Shaping a minibinder against the toxin YhaV

YhaV is the toxin of a bacterial toxin-antitoxin pair. The site considered here is a largely helical surface bordered by strands and loops.

The target sequence: MQRHGWTLFALPLFLDQLEGLTAAAERARQANPKDWPGNANVKLLPALMTMVLDRIPRDPLAPAFRQGNTLGPAHRHWFRAKFGANRFRLFYRVDSASRIIVYAWVNDRDTLRKAGASSDPYAVFAGVLKRGNPPGDWSSLLAEAQASAARFASAVADPEKPG

The starting binder, with 71 residues and three helices: ETALERGEKVMEKWLGVDDDDDDDDDYFDFDDDDYDDEDIIAMLIYFLIRMAEIVGPNNRTYQFYYEALKQ

All structures here are computed rather than measured, so every effect on binding is a prediction. Each step applies several edits to the reference, meaning the best design so far.

Is a colleague justified in thinking that K13Q, L15K and N59M weaken binding? Yes, predicted binding falls sharply, and the start remains the reference. Binder Leu15, in the first helix, lies against target Ala47, Thr50, Met51 and Arg55, while binder Lys13 and Asn59 only graze the target. A lysine at 15 plausibly suits neither the nonpolar patch nor the arginine, but the variant has no reliable bound structure to inspect.

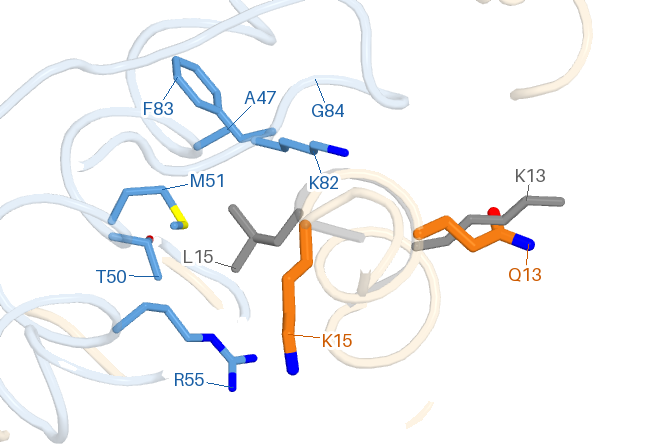
L15K and K13Q near target Ala47, Met51, Arg55 and Gly84, with old side chains gray, new ones orange and target residues blue. These views use one predicted model apiece and draw its polar contacts as dashes; the text counts only contacts that most of the models share.

Do F47I and N58V reduce the binder's hold? Yes, the modeled hold is greatly reduced, and both are dropped. Binder Phe47, in the second helix, covers target Pro46 and Met49, and binder loop residue Asn58 hydrogen-bonds to target Asp158. Isoleucine lacks the broad ring and valine the polar amide. Either loss could matter, though the variant cannot be placed with confidence.

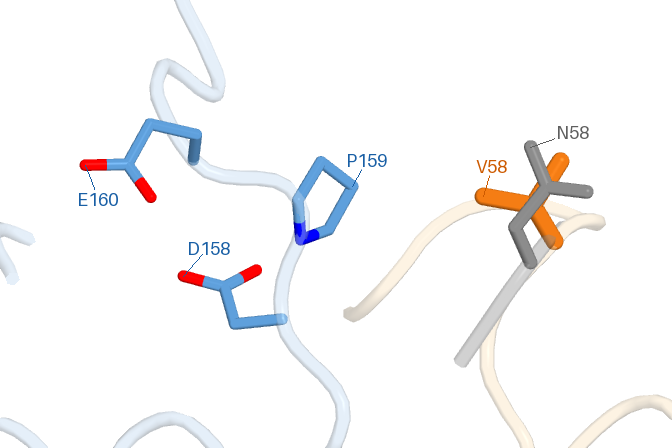
N58V beside target Asp158, Pro159 and Glu160.

What is the call on N59S and T61I: keep, cut or indifferent? Keep; predicted binding improves, giving a new reference. In the binder's third helix, Ile61 meets target Leu45 and Met49 as threonine did, probably matching their nonpolar character better. Binder Ser59 also settles against target Ala157, which asparagine only brushed, so the credit cannot be assigned.

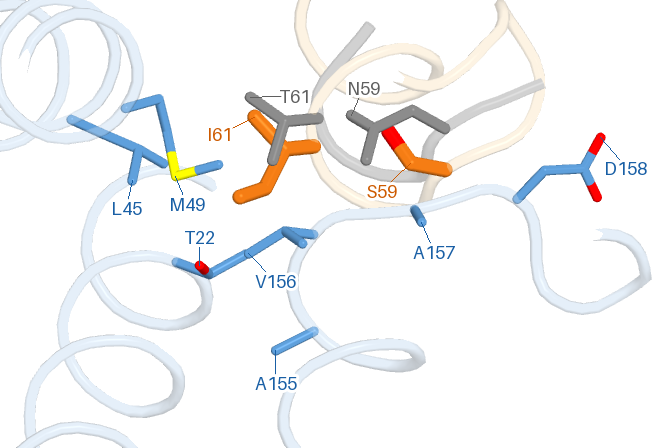
T61I and N59S with target Leu45, Met49 and Ala157.

Do S59N and R60S hurt binding? Yes, they are predicted to hurt it badly, so the reference stands. Binder Arg60, in the third helix, rests on target Thr22 and forms a salt bridge with target Glu26; the short, neutral serine does neither. That loss is a likely cause, and new hydrogen bonds from binder Asn59 to the target backbone do not rescue the pair.

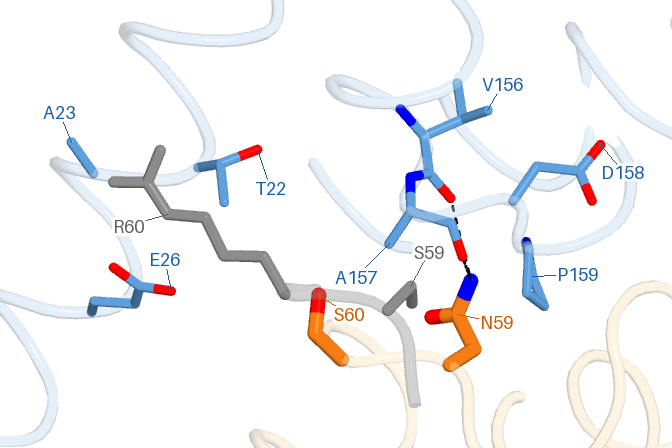
S59N and R60S with target Thr22, Glu26, Val156 and Ala157.

Is it true that the E12Q, D24S and F28Y variant binds more poorly than the reference? No, computed binding is comparable, though the edits are not adopted. The salt bridges from binder Glu12 to target Arg55 and from binder Asp24 to target Arg113 disappear, as does binder Phe28's contact with target Arg87. These interactions seem to contribute little here.

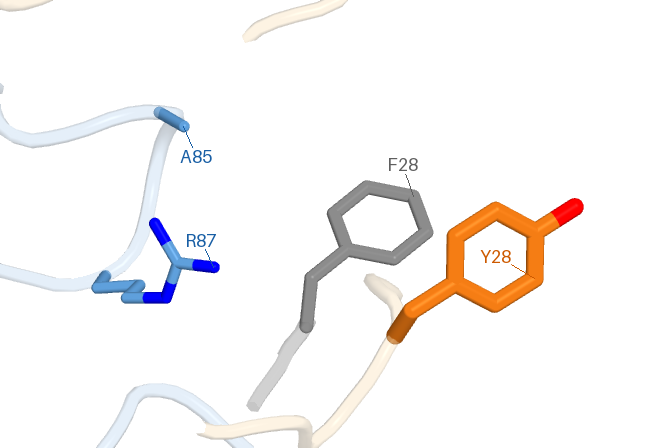
F28Y near target Ala85 and Arg87.

Might I41M, L44M, F47W and A68Y loosen the hold? Yes, the predicted hold is far weaker, and all are discarded. The original residues form a nonpolar face over target Trp36, Pro37, Pro46 and Met49. In the variant the binder shifts, its Met41 makes no lasting contact, and its Trp47 trades target Met49 for Ala47. Extra bulk at binder positions 47 and 68 may spoil a close fit.

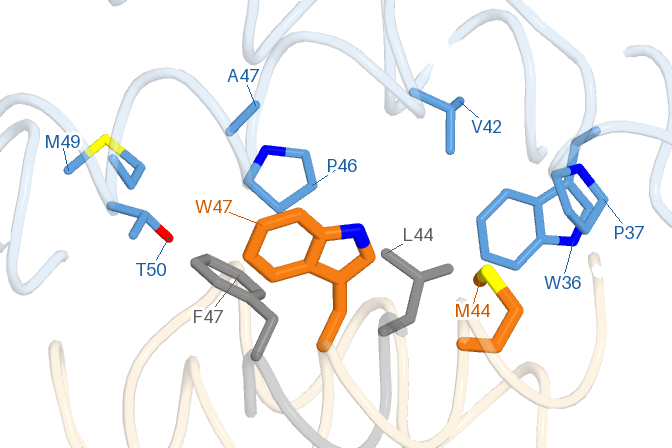
F47W and L44M with target Trp36, Pro37, Pro46 and Met49.

Should E1M, D32M and D37N be kept or cut? Kept; modeled binding improves, and this becomes the reference. Binder Asn37 still touches target Pro37 but no longer puts a negative charge beside target Asp35. In the binder's long loop, Met32 gains a contact with target Lys43, while binder Met1 has no steady partner. Less repulsion and added packing could both contribute.

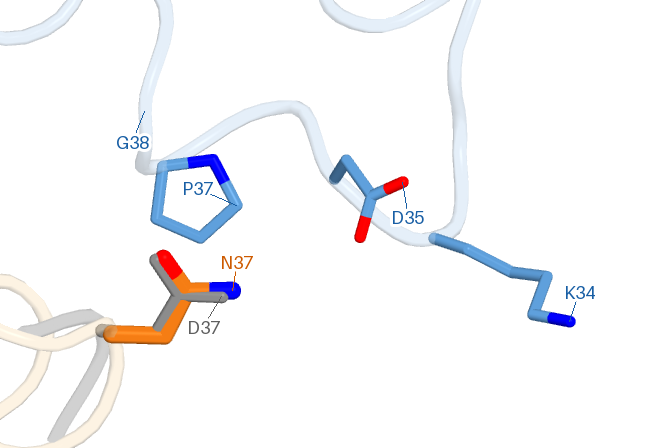
D37N beside target Asp35 and Pro37.

Do L15W, D21L and D26E harm binding? Yes, predicted binding worsens, and the reference stays. Binder Trp15 leaves target Met51 and Arg55 for a patch including target Lys43 and Leu44, apparently crowding out binder Trp14, which loses those contacts. Binder Leu21 exchanges a salt bridge to target Lys82 for packing on target Pro63 and Ala64, and binder Glu26 hardly engages.

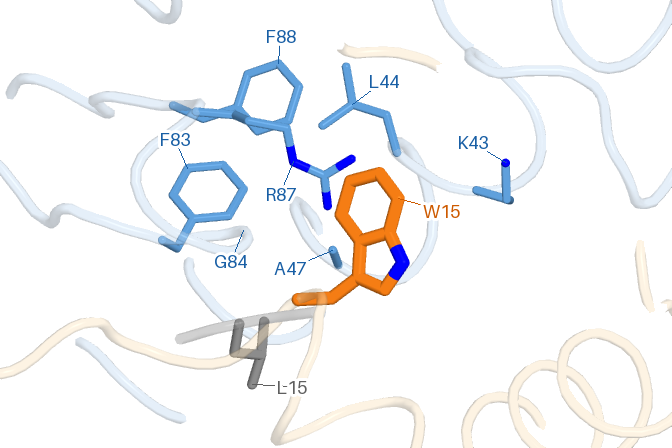
L15W among target Lys43, Leu44, Ala47, Arg87 and Phe88.

Suppose a colleague expects poorer binding from F47M and F64N: do you agree? Yes, computed binding is far poorer, and neither is kept. Binder Phe64 lies along target Ala25, Glu26 and Arg29, while binder Phe47 covers target Pro46 and Met49. Flexible methionine and small, polar asparagine probably cannot replace those flat surfaces, although no dependable bound arrangement emerges to confirm it.

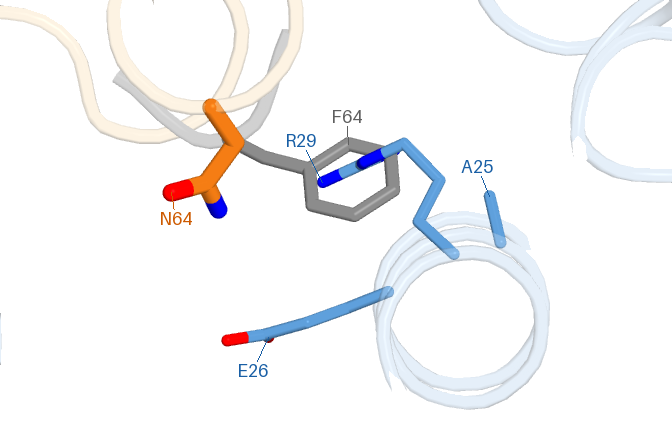
F64N with target Ala25, Glu26 and Arg29.

Do W14M, Y35L, L44I and R50L lessen the binder's grip? No, the predicted grip becomes firmer, and all enter the reference. Binder Met14 retains target Lys43, Leu44 and Ala47 and a backbone hydrogen bond to target Gly84, while nearby binder Met11 gains target Ala47 and Thr50. The slimmer side chain may let the first helix seat better. R50L removes a salt bridge to target Asp54 but also a like charge near target Arg58. Binder Ile44 stays on target Trp36, and binder Leu35 has no stable contact. No single edit can claim the gain.

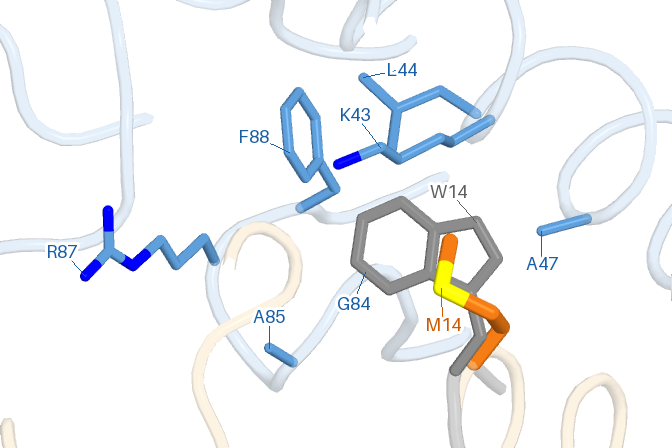
W14M with target Lys43, Leu44, Ala47 and Gly84.

How would you call V17I and I49A: keep, cut or indifferent? Indifferent; predicted binding is flat, and the reference is unchanged. Neither binder position has a steady contact beforehand. Afterward, Ile17 in the binder's loop merely skims target Arg55 and binder Ala49 remains unengaged, which fits the lack of effect.

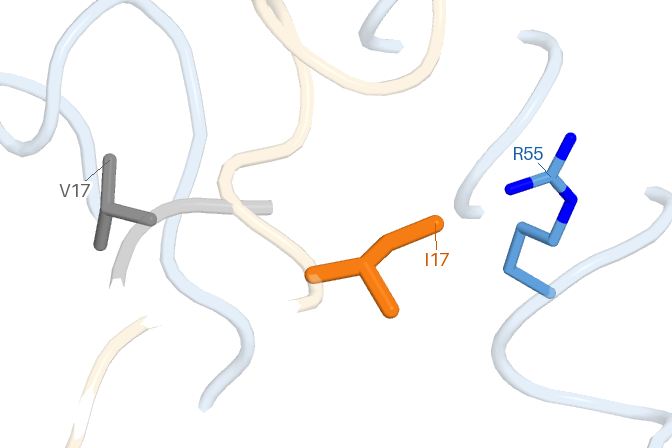
V17I near target Arg55, with the old binder overlaid on the new pose.

Do D18K and D26E impair binding? No, modeled binding is essentially unchanged, and they are set aside. Binder Lys18 only grazes target Lys82. At binder position 26, glutamate preserves the charge but loses a hydrogen bond to the backbone of target Ala115, suggesting that this loop contact is dispensable.

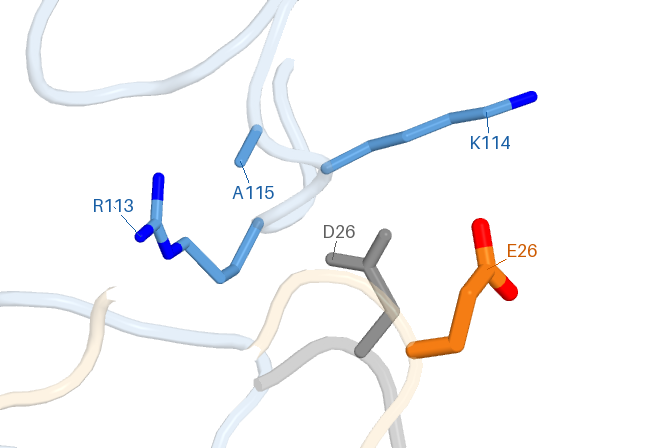
D26E beside target Arg113, Lys114 and Ala115.

Is the M32D, N37D and S59N variant a poorer binder than the reference? Yes, it is predicted to be, and it is rejected. Each edit restores a starting residue. Binder Asp32 gives up methionine's contacts with target Lys43, Leu44 and Gly84, and binder Asp37 again faces the like charge of target Asp35. Binder Asn59 swaps packing on target Ala157 for hydrogen bonds to the target backbone. This agrees with the earlier gains without separating their causes.

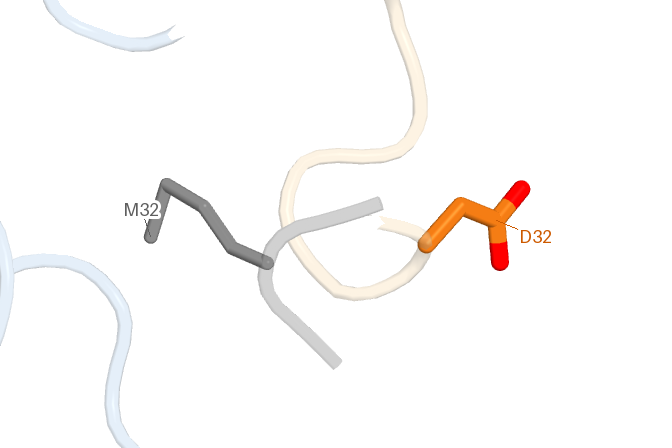
M32D, with the old binder overlaid on the new pose and no target residue close enough to draw.

Would D24H, F47Q, I54G and F64K reduce the hold? Yes, the computed hold drops steeply, so the reference remains. The binder shifts, its Lys64 abandons target Ala25, Glu26 and Arg29, and its Gly54 has no side chain to offer target Arg3 and Leu53. Binder Gln47 still reaches target Pro46 and Met49, but a polar amide presumably suits them less well. Binder position 24 is unengaged before and after.

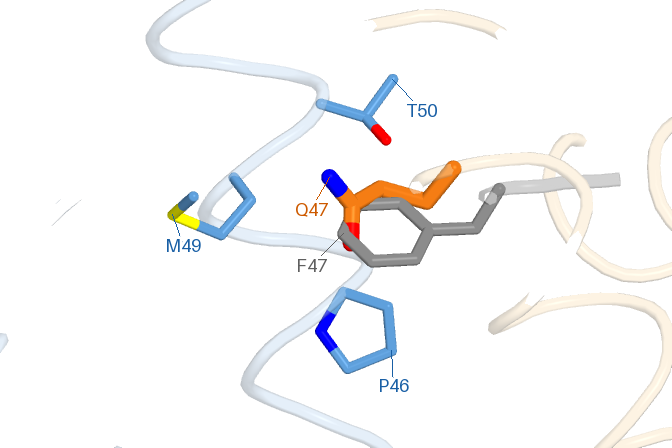
F47Q with target Pro46, Met49 and Thr50.

Keep, cut or indifferent: which fits V17I, D18K and P57T? Keep; predicted binding improves, and the reference is updated. Binder Ile17 now rests against target Met51 and Arg55, plausibly extending the patch made by binder Leu15. Binder Lys18 scarcely reaches target Ala64, and binder Thr57 has no steady contact. V17I and D18K each appeared in a neutral step, so the gain may need their combination or an indirect effect of P57T; the contacts do not settle it.

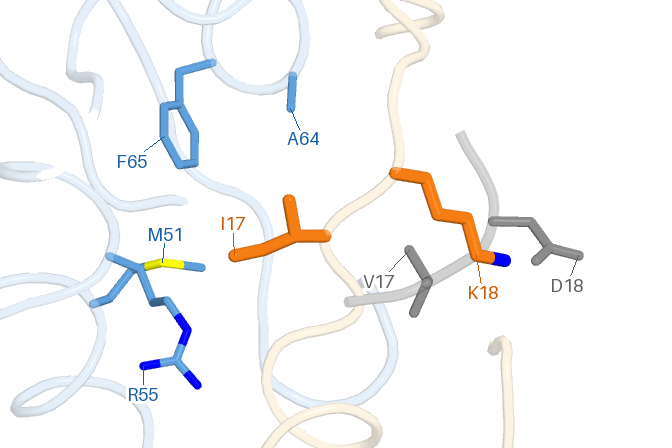
V17I and D18K near target Met51, Arg55 and Ala64, with the old binder overlaid on the new pose.

Do D24E, M43G, N58D and F64Y hurt binding? Yes, the predicted loss is large, and none is carried forward. Binder Gly43 loses methionine's packing on target Lys43 and Pro46. Binder Asp58 loses the hydrogen bond to target Asp158 and may repel it, while binder Glu24 loses a backbone hydrogen bond to target Arg113. Binder Tyr64 preserves the ring's contacts and adds a hydrogen bond to the backbone of target Ala25, making it a less obvious culprit.

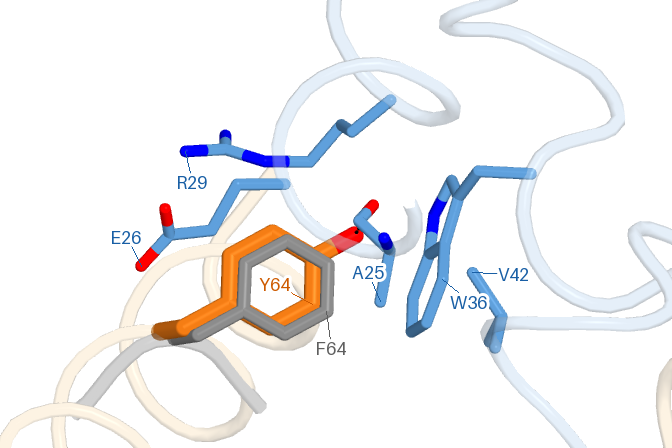
F64Y with target Ala25, Glu26 and Arg29.

The best design carries E1M, W14M, V17I, D18K, D32M, Y35L, D37N, L44I, R50L, P57T, N59S and T61I, and is predicted to bind far better than the start.

Its sequence: MTALERGEKVMEKMLGIKDDDDDDDDYFDFDMDDLDNEDIIAMIIYFLILMAEIVGTNSRIYQFYYEALKQ

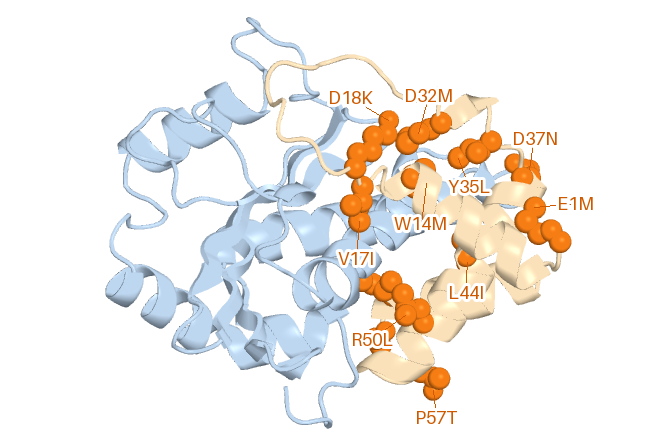
The final complex, with the target pale blue, the binder pale orange and side chains that differ from the start as orange spheres.

The predictions favor a closely fitted nonpolar face. Binder Phe47 and Ile61 cover the target patch of Leu45, Pro46 and Met49, and binder Phe64 lies along target Ala25, Glu26 and Arg29. Every step replacing either phenylalanine fares far worse, though always alongside other edits. Medium-sized nonpolar side chains suit binder positions 14, 15, 17, 32, 43, 44 and 54.

Around that face, the predictions favor binder Arg60 opposite target Glu26, a small serine at binder position 59, and neutral asparagines at binder positions 37 and 58, beside target Asp35 and Asp158. Some other salt bridges appear expendable. The models argue against placing acids next to those aspartates, putting lysine or tryptophan at binder position 15, overfilling the nonpolar face, or cutting its packing residues back to glycine.